# A nanobody against an aromatic face of a bacterial transcriptional regulator

This site on a bacterial transcriptional regulator posed a mixed chemical problem: its strands and loops presented aromatic rings and a methionine beside charged side chains. A binder had to cover the greasy surface without stranding those charges away from water. All structures and effects on binding described here came from a prediction model, not a laboratory test.

Target sequence: MSSTLEYIEFICNQIDEEWHPSYRKMFGDYFVYIRNKPIILVCDDVAYVKKLPCIASLMKDAESDIPFQGANEWYILDIEDRALVDEVVSALEKVSTVPLKRKRKKTP

Starting nanobody: EVQLVESGGRLVRTGGSLRLSCAASGRTSGILVMGWFRQAPGKEREVVAAIRLIDDATWHADFVKGRFTISRDNAKNTVYLQMNSLKPEDTAVYYCAAVDLPSLDPALVDYWGQGTQVTVSS

This is the structural model for those sequences.
């Protein structure tokens, strides 16, 4: 039902510091942020990443599960495989967005 | 496709109370968390409160704890924000949001409402 802070800190230590890993807790679960982008979902001390095409080849042998009741399946990320984690984080960070201020004043 | 419609925003005096409503319609079966953001002029949207629909667990930002309460009507797909002890700094457009994730982050929101203006006069 929830993840421990000790586990979240372990996950963050598995991520290269150049990615600036951080985390936020809501409802007993965590998101781990990579350069301020929410990339890894942690539920019940299991790390998950969204099933996006950019990581399908990297994650071809990964298990999948629902991270919480009602969710779609996500890939289970083997957080102890540092090389895989770095490749997956890199690919997901490139396609993820952070809300930005609008640049055009004429149309919202 | 999900539609979110906010209502209830208006002008109120400092210390006053206001209740915002958000009605969800369309294909709502995939929504796991609903909640409220606000955006004051010149500022970014910030999460105010969230409710997890499977068990009604709630979360409130520290700047509104004790003053705002999120709730919902299970039968109507409607989420409420009860706002008490309002301050001028609560002046903002309030947006309803919905996601299929266990967290409410602006980068992860699947559906936004159009917003409802709350103005708190001194």
């Amino acid at each position: 039902m929830s993840s421990t802070l000790e586990y979240i800190e372990f996950i963050c230590n598995q991520i290269d510091e150049e990615w600036h890993p951080s985390y936020r807790k809501m409802f007993g679960d965590y998101f781990v942020y990579i350069r301020n982008k929410p990339i890894i979902l942690v539920c019940d001390d299991v790390a998950y990443v969204k099933k996006l095409p950019c990581i399908a080849s990297l994650m071809k042998d990964a298990e999948s599960d629902i991270p919480f009741q009602g969710a779609n399946e996500w890939y289970i990320l083997d957080i102890e495989d540092r090389a895989l984690v770095d490749e997956v984080v890199s690919a997901l960070e490139k396609v993820s967005t952070v809300p930005l201020k609008r640049k055009r004043k004429k149309t919202p | 496709e999900v539609q979110l419609v906010e209502s209830g925003g208006r002008l109120v005096r400092t210390g006053g109370s206001l209740r915002l409503s958000c009605a969800a319609s369309g294909r709502t079966s995939g929504i796991l968390v609903m909640g409220w953001f606000r955006q004051a002029p010149g500022k970014e949207r910030e999460v105010v409160a969230a409710i997890r629909l499977i068990d009604d667990a709630t979360w409130h930002a520290d700047f509104v704890k004790g003053r705002f309460t999120i709730s919902r009507d299970n039968a109507k797909n409607t989420v409420y924000l009860q706002m008490n002890s309002l301050k001028p700094e609560d002046t903002a457009v309030y947006y309803c949001a919905a996601v299929d994730l266990p967290s409410l982050d602006p980068a992860l929101v699947d559906y936004w409402g159009q917003g409802t203006q709350v103005t708190v006069s001194s």

Residues are numbered sequentially along each chain, not by an antibody scheme. All mutations were in the nanobody, each design being built on the best design so far.

## CDR3 and the target's strands

D110→N removed a charge from a CDR3 residue with no steady target contact. The model left the interface about as strong, and the mutation was not kept. The asparagine found no partner either.

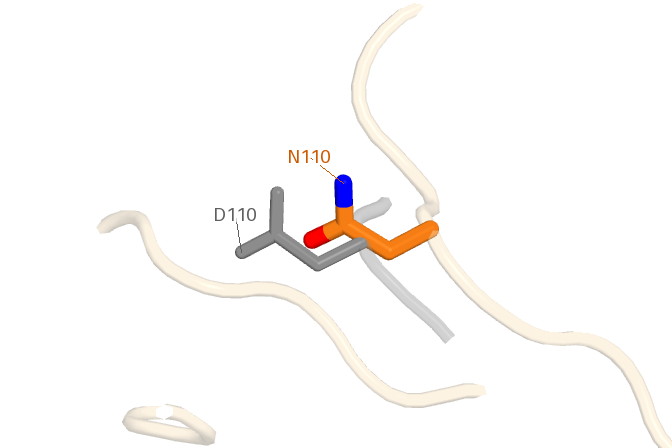
D110→N, with the old side chain gray and the new one orange; target residues, blue in other close-ups, were too distant to draw. Each close-up shows one of several predicted models, with close polar atoms joined by dashes; the text follows the consensus of the predictions, so the two can differ.

D105→V replaced a CDR3 aspartate that formed a salt bridge with target R24 and both hydrogen-bonded to and rested against target Y33. The predicted outcome was a loss of binding. No reliable pose emerged, probably because valine could supply neither polar interaction.

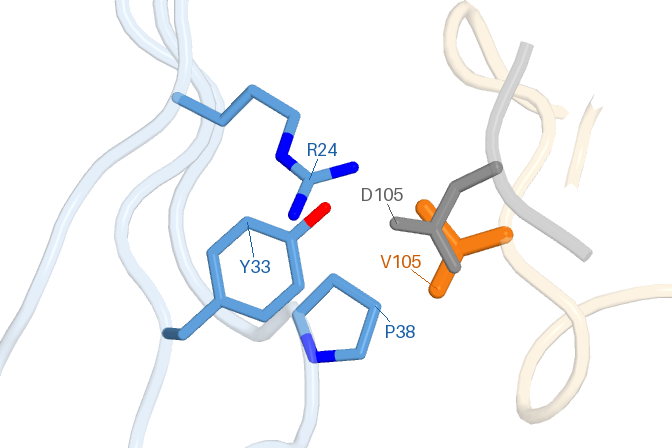
D105→V beside target R24, Y33 and P38.

L101→K put a charge where a CDR3 leucine had lain against target W74. Compared with the best design so far, its modelled binding was worse. The nanobody could not be placed with confidence, suggesting that this aromatic surface preferred a nonpolar partner.

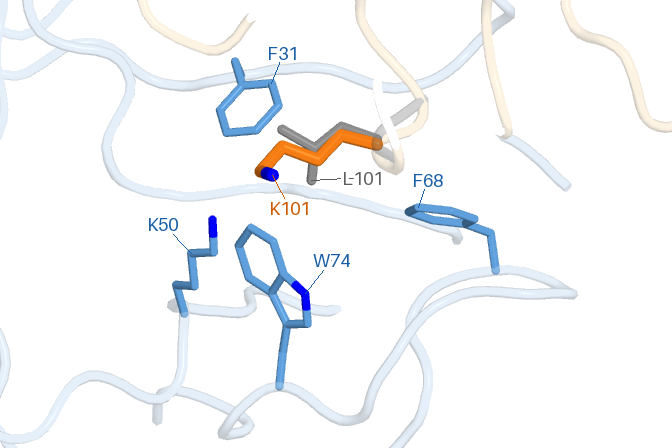
L101→K laid onto the earlier pose, near target F31, F68 and W74.

S103→I enlarged a CDR3 serine that touched target F31. All told, the variant was predicted to bind more strongly, and it was carried forward. Isoleucine kept that contact and reached target R24 and M26, likely burying surface that the small, polar serine had left uncovered.

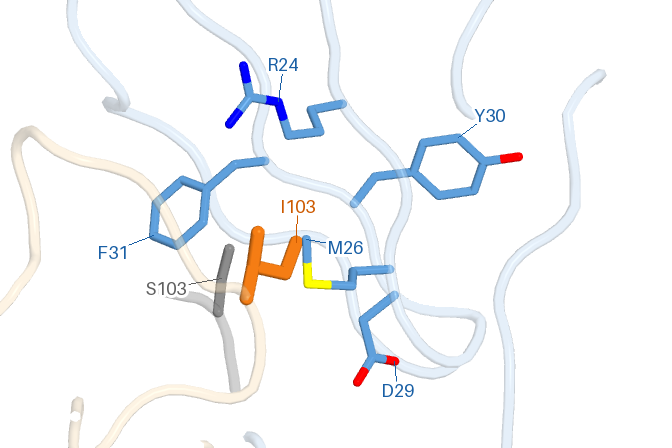
S103→I among target R24, M26 and F31.

A57→N/L101→D/D105→K changed a CDR2 alanine on target F27, the leucine now touching target F31, F68 and W74, and the aspartate paired with target R24. The model indicated a much weaker interface. It gave no dependable pose; an acid among rings and a lysine facing arginine were both plausible causes.

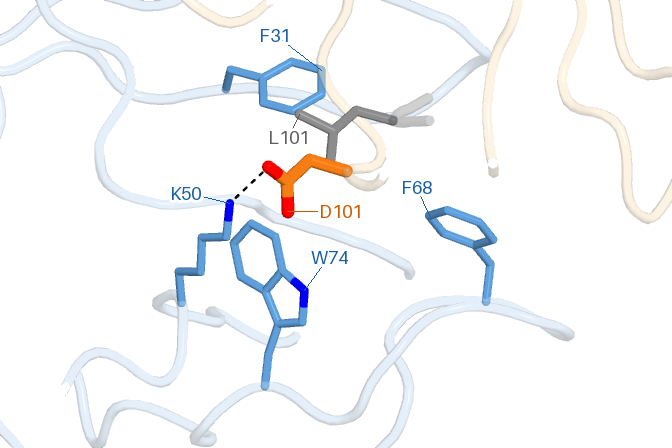
L101→D near target F31, F68 and W74.

D100→Y/I103→V/D105→Q altered a CDR3 aspartate that grazed target F68, the isoleucine on target R24, M26 and F31, and the salt-bridging aspartate. The computed result was a large loss of binding. The pose was uncertain. Glutamine lacked the charge and valine some of the reach, but their effects could not be separated from the tyrosine's.

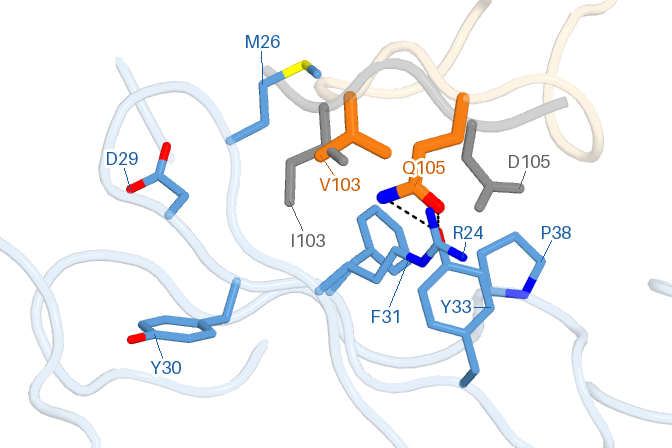
I103→V and D105→Q with target R24, M26, F31 and Y33.

## Around target P38, F27 and M26

A107→Y placed a ring where a CDR3 alanine met target P38. Its predicted binding was equivalent to that of the best design so far, so alanine stayed. Tyrosine touched the same proline, and its extra bulk apparently added nothing useful.

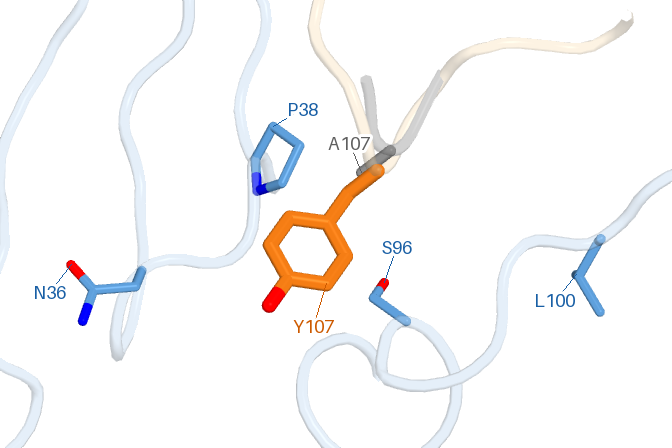
A107→Y near target N36, P38 and S96.

A50→K lengthened a CDR2 alanine that sat against target F27. Overall, the variant was expected to bind far more weakly. No convincing complex formed in the model, perhaps because a space suited to a methyl group could not take a long, charged chain.

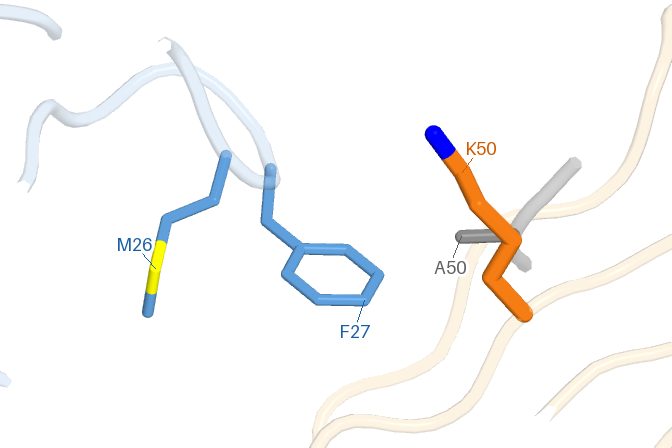
A50→K beside target M26 and F27.

D105→I/P106→I/A107→W replaced the partner of target R24 and Y33, a proline then without steady contact, and the alanine on target P38. According to the model, the interface weakened greatly. No pose was trustworthy. Losing the aspartate's polar bonds probably contributed, though the bulkier neighbours may have too.

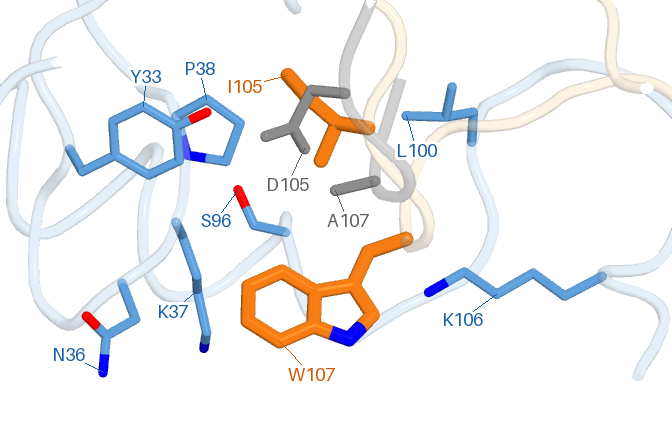
A107→W and D105→I near target Y33, K37 and P38.

P106→A/A107→G/L108→E changed the same proline and alanine, along with a leucine touching target F31 and P38. The predicted outcome was no real change in binding, and the design was set aside. In a shifted pose, A106 and G107 had no steady contacts, while E108 kept only target P38. Binder L32 lost target F68 and binder L101 lost target W74, but binder R52, I54 and P102 gained target F68, G70 and F31, respectively. These exchanges may have balanced out.

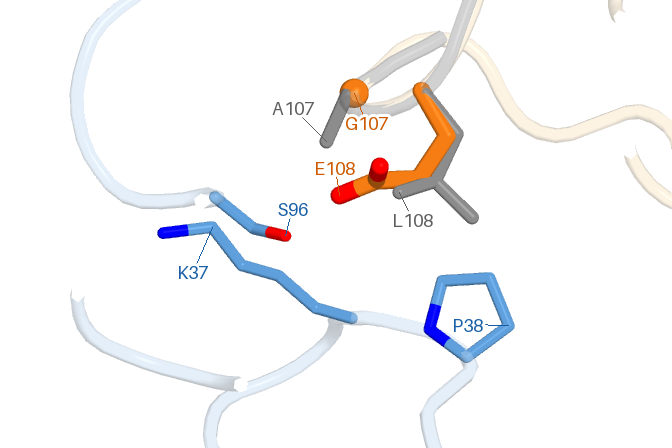
L108→E and A107→G near target K37, P38 and S96, with the old binder laid onto the new pose.

L104→N swapped a CDR3 leucine on target M26 for an amide. Against the best design so far, its computed binding was far worse. The model settled on no clear pose, consistent with a short, polar side chain being a poor match for methionine.

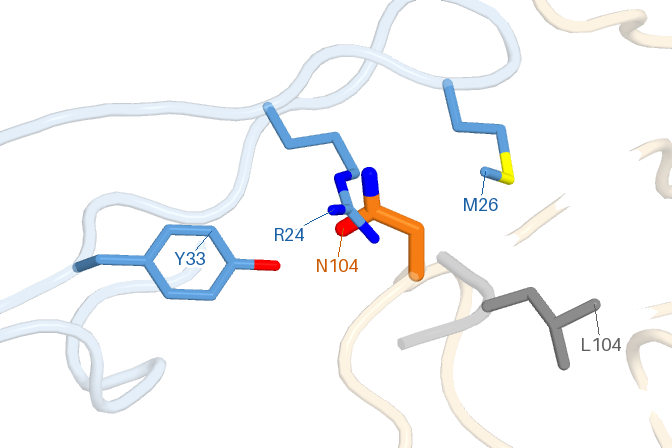
L104→N laid onto the earlier pose, near target R24, M26 and Y33.

## CDR1 and CDR2

V33→K/A57→R/T58→S changed a CDR1 valine and a CDR2 alanine resting on target F27, plus a threonine that brushed it. Taken together, the mutations were predicted to weaken binding greatly. Placement became unreliable. Crowding long, positive side chains around the ring was a likely cause, though no mutation was isolated.

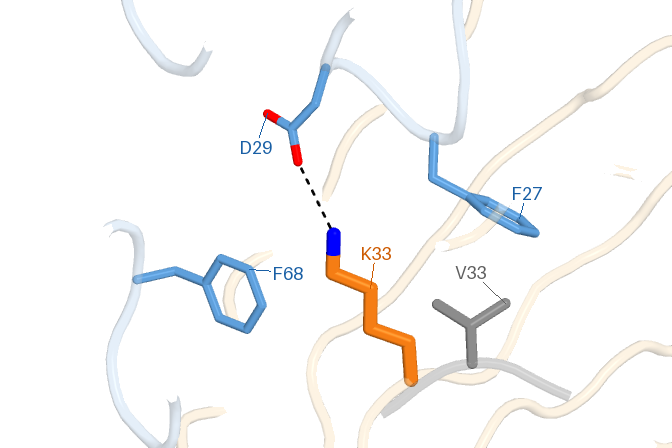
V33→K near target F27, D29 and F68.

L32→H exchanged a CDR1 leucine that leaned on target F68. The model reported a stronger interface, and this became the best design so far. The pose shifted, with histidine touching the same residue. Ring-to-ring packing may have helped, but the contacts alone did not explain the gain.

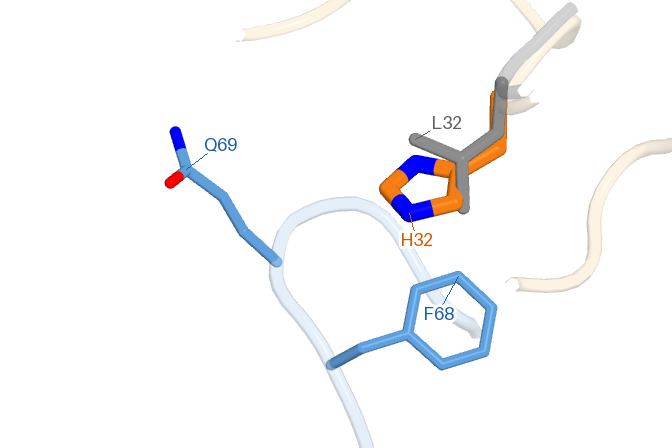
L32→H beside target F68 and Q69.

W59→V shrank a CDR2 tryptophan spanning target M26 and F27. The modelled outcome was essentially unchanged binding, and tryptophan was retained. Valine held only target F27 in a shifted pose, suggesting that the methionine contact was dispensable here.

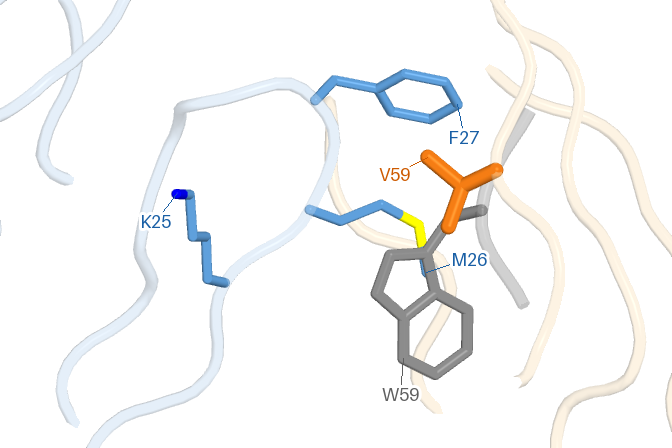
W59→V near target K25, M26 and F27.

## CDR2 and the length of CDR3

R52→Y/P102→Y/L108→Y replaced a CDR2 arginine on target F27, a CDR3 proline against target D29, L41 and F68, and the leucine on target F31 and P38. Predicted binding fell far below that of the best design so far. No credible pose remained. The rings may have been too large, or losing proline may have loosened the loop.

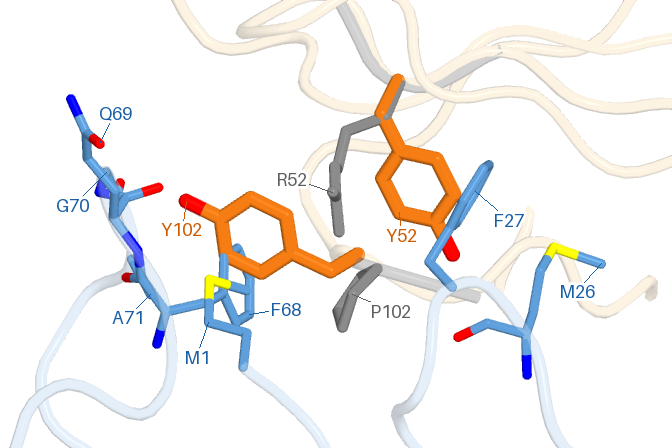
P102→Y and R52→Y laid onto the earlier pose, near target F27, F68 and Q69.

W59→Y/P106→L/Y111→Q altered the tryptophan on target M26 and F27 and two CDR3 residues lacking steady contacts. On balance, the variant was expected to bind more weakly. Y59 kept both partners, L106 grazed target P99 and Q111 stayed free. The pose moved and binder L101 lost target F31, a possible cause that could not be traced to one mutation.

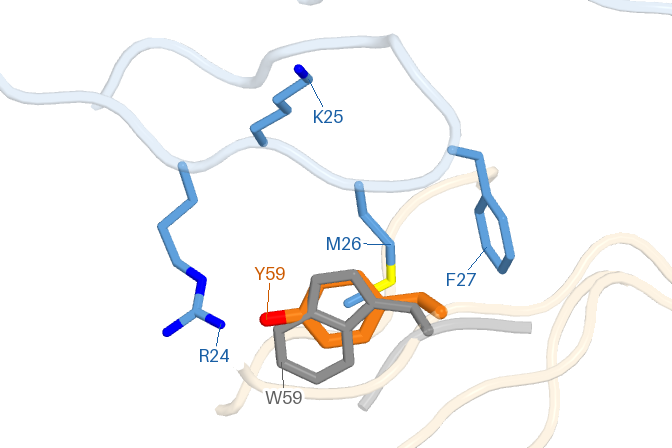
W59→Y beside target M26 and F27.

D110→Y replaced an aspartate that by then skimmed target K105. In the model the interface was about as strong, and the mutation was dropped. Tyrosine lay against target R102 and binder I103 regained target R24, without evident benefit.

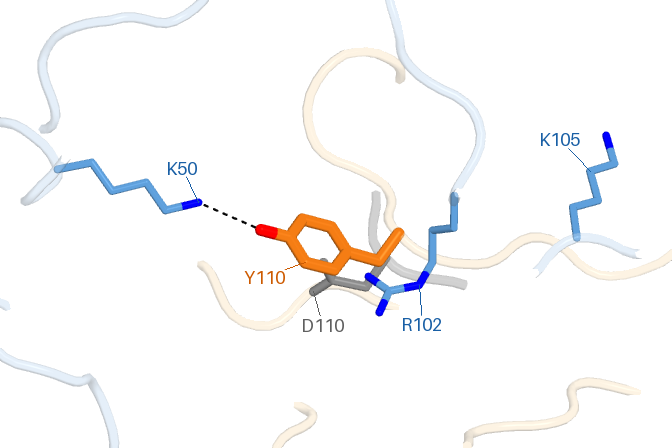
D110→Y near target K50, R102 and K105.

L108→F put a ring in place of the leucine bridging target F31 and P38. The outcome was a large predicted loss of binding. In the shifted pose, phenylalanine kept only target P38, although the backbone of binder L104 gained a hydrogen bond to target R24. The tolerated glutamate design had also lost target F31 here, so the ring's bulk seemed a likelier cause than the missing contact.

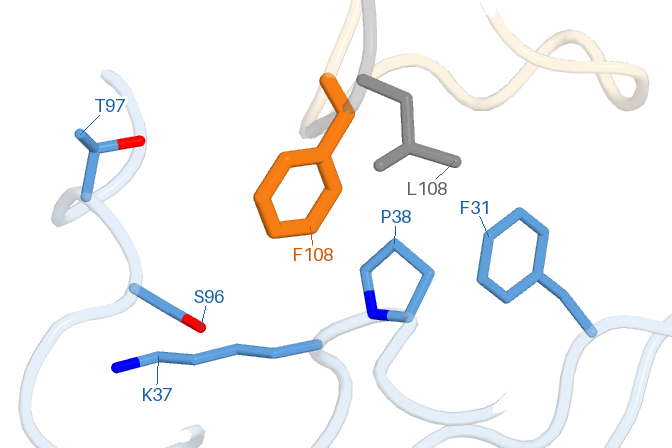
L108→F near target F31, K37 and P38.

V99→T/L104→M/D110→M changed a CDR3 valine without steady contact, the leucine on target M26 and the aspartate skimming target K105. Its computed binding surpassed that of the best design so far, and all three mutations were kept. M104 stayed on target M26, T99 and M110 made no steady contacts, and a shift in pose brought binder I103 onto target R24. Flexible methionine may have eased the fit, but no single mutation could be credited.

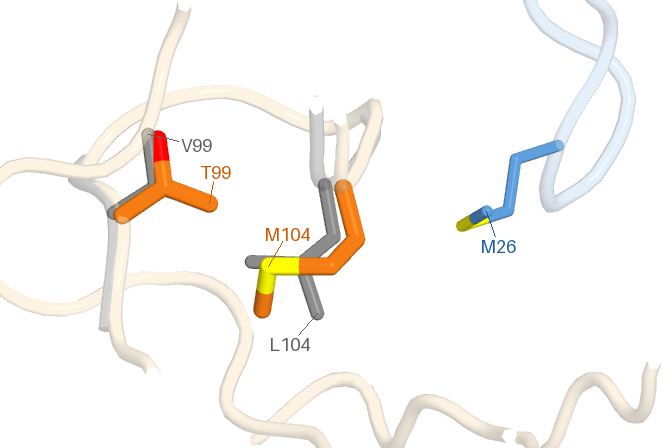
L104→M and V99→T with target M26.

## The whole interface

The best design overall carried L32→H/V99→T/S103→I/L104→M/D110→M. It was predicted to bind far better than the start, with moderate confidence in its modelled interface.

Final nanobody: EVQLVESGGRLVRTGGSLRLSCAASGRTSGIHVMGWFRQAPGKEREVVAAIRLIDDATWHADFVKGRFTISRDNAKNTVYLQMNSLKPEDTAVYYCAATDLPIMDPALVMYWGQGTQVTVSS

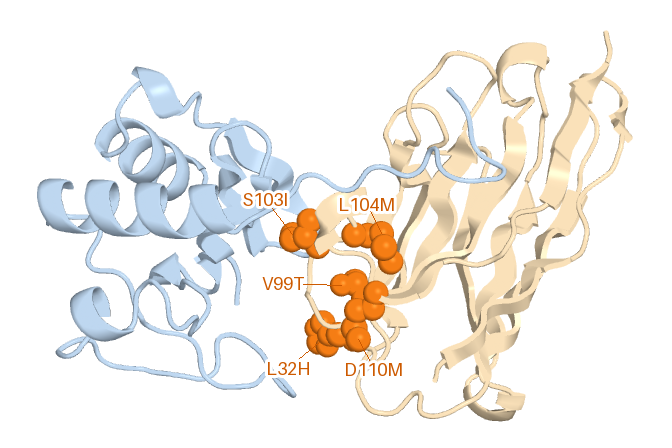
The final complex, with the target pale blue, the binder pale orange and side chains that differ from the start as orange spheres.

The predictions favored a largely nonpolar CDR3: L101 against target F31, F68 and W74, P102 against target L41 and F68, isoleucine at 103 across the strands around target F31, and leucine or methionine at 104 on target M26. Beside these, binder D105 supplied the polar anchor to target R24 and Y33, and every design that replaced it fared worse. In the other loops, the favored design kept small, nonpolar V33, A50 and A57 around target F27, with histidine at 32 on target F68.

Binder positions 59, 107 and 110 each tolerated a change without predicted gain. The predictions argued against long, charged side chains around target F27, a charge at binder position 101, a short polar residue at 104, loss of the acid at 105 and an aromatic ring at 108.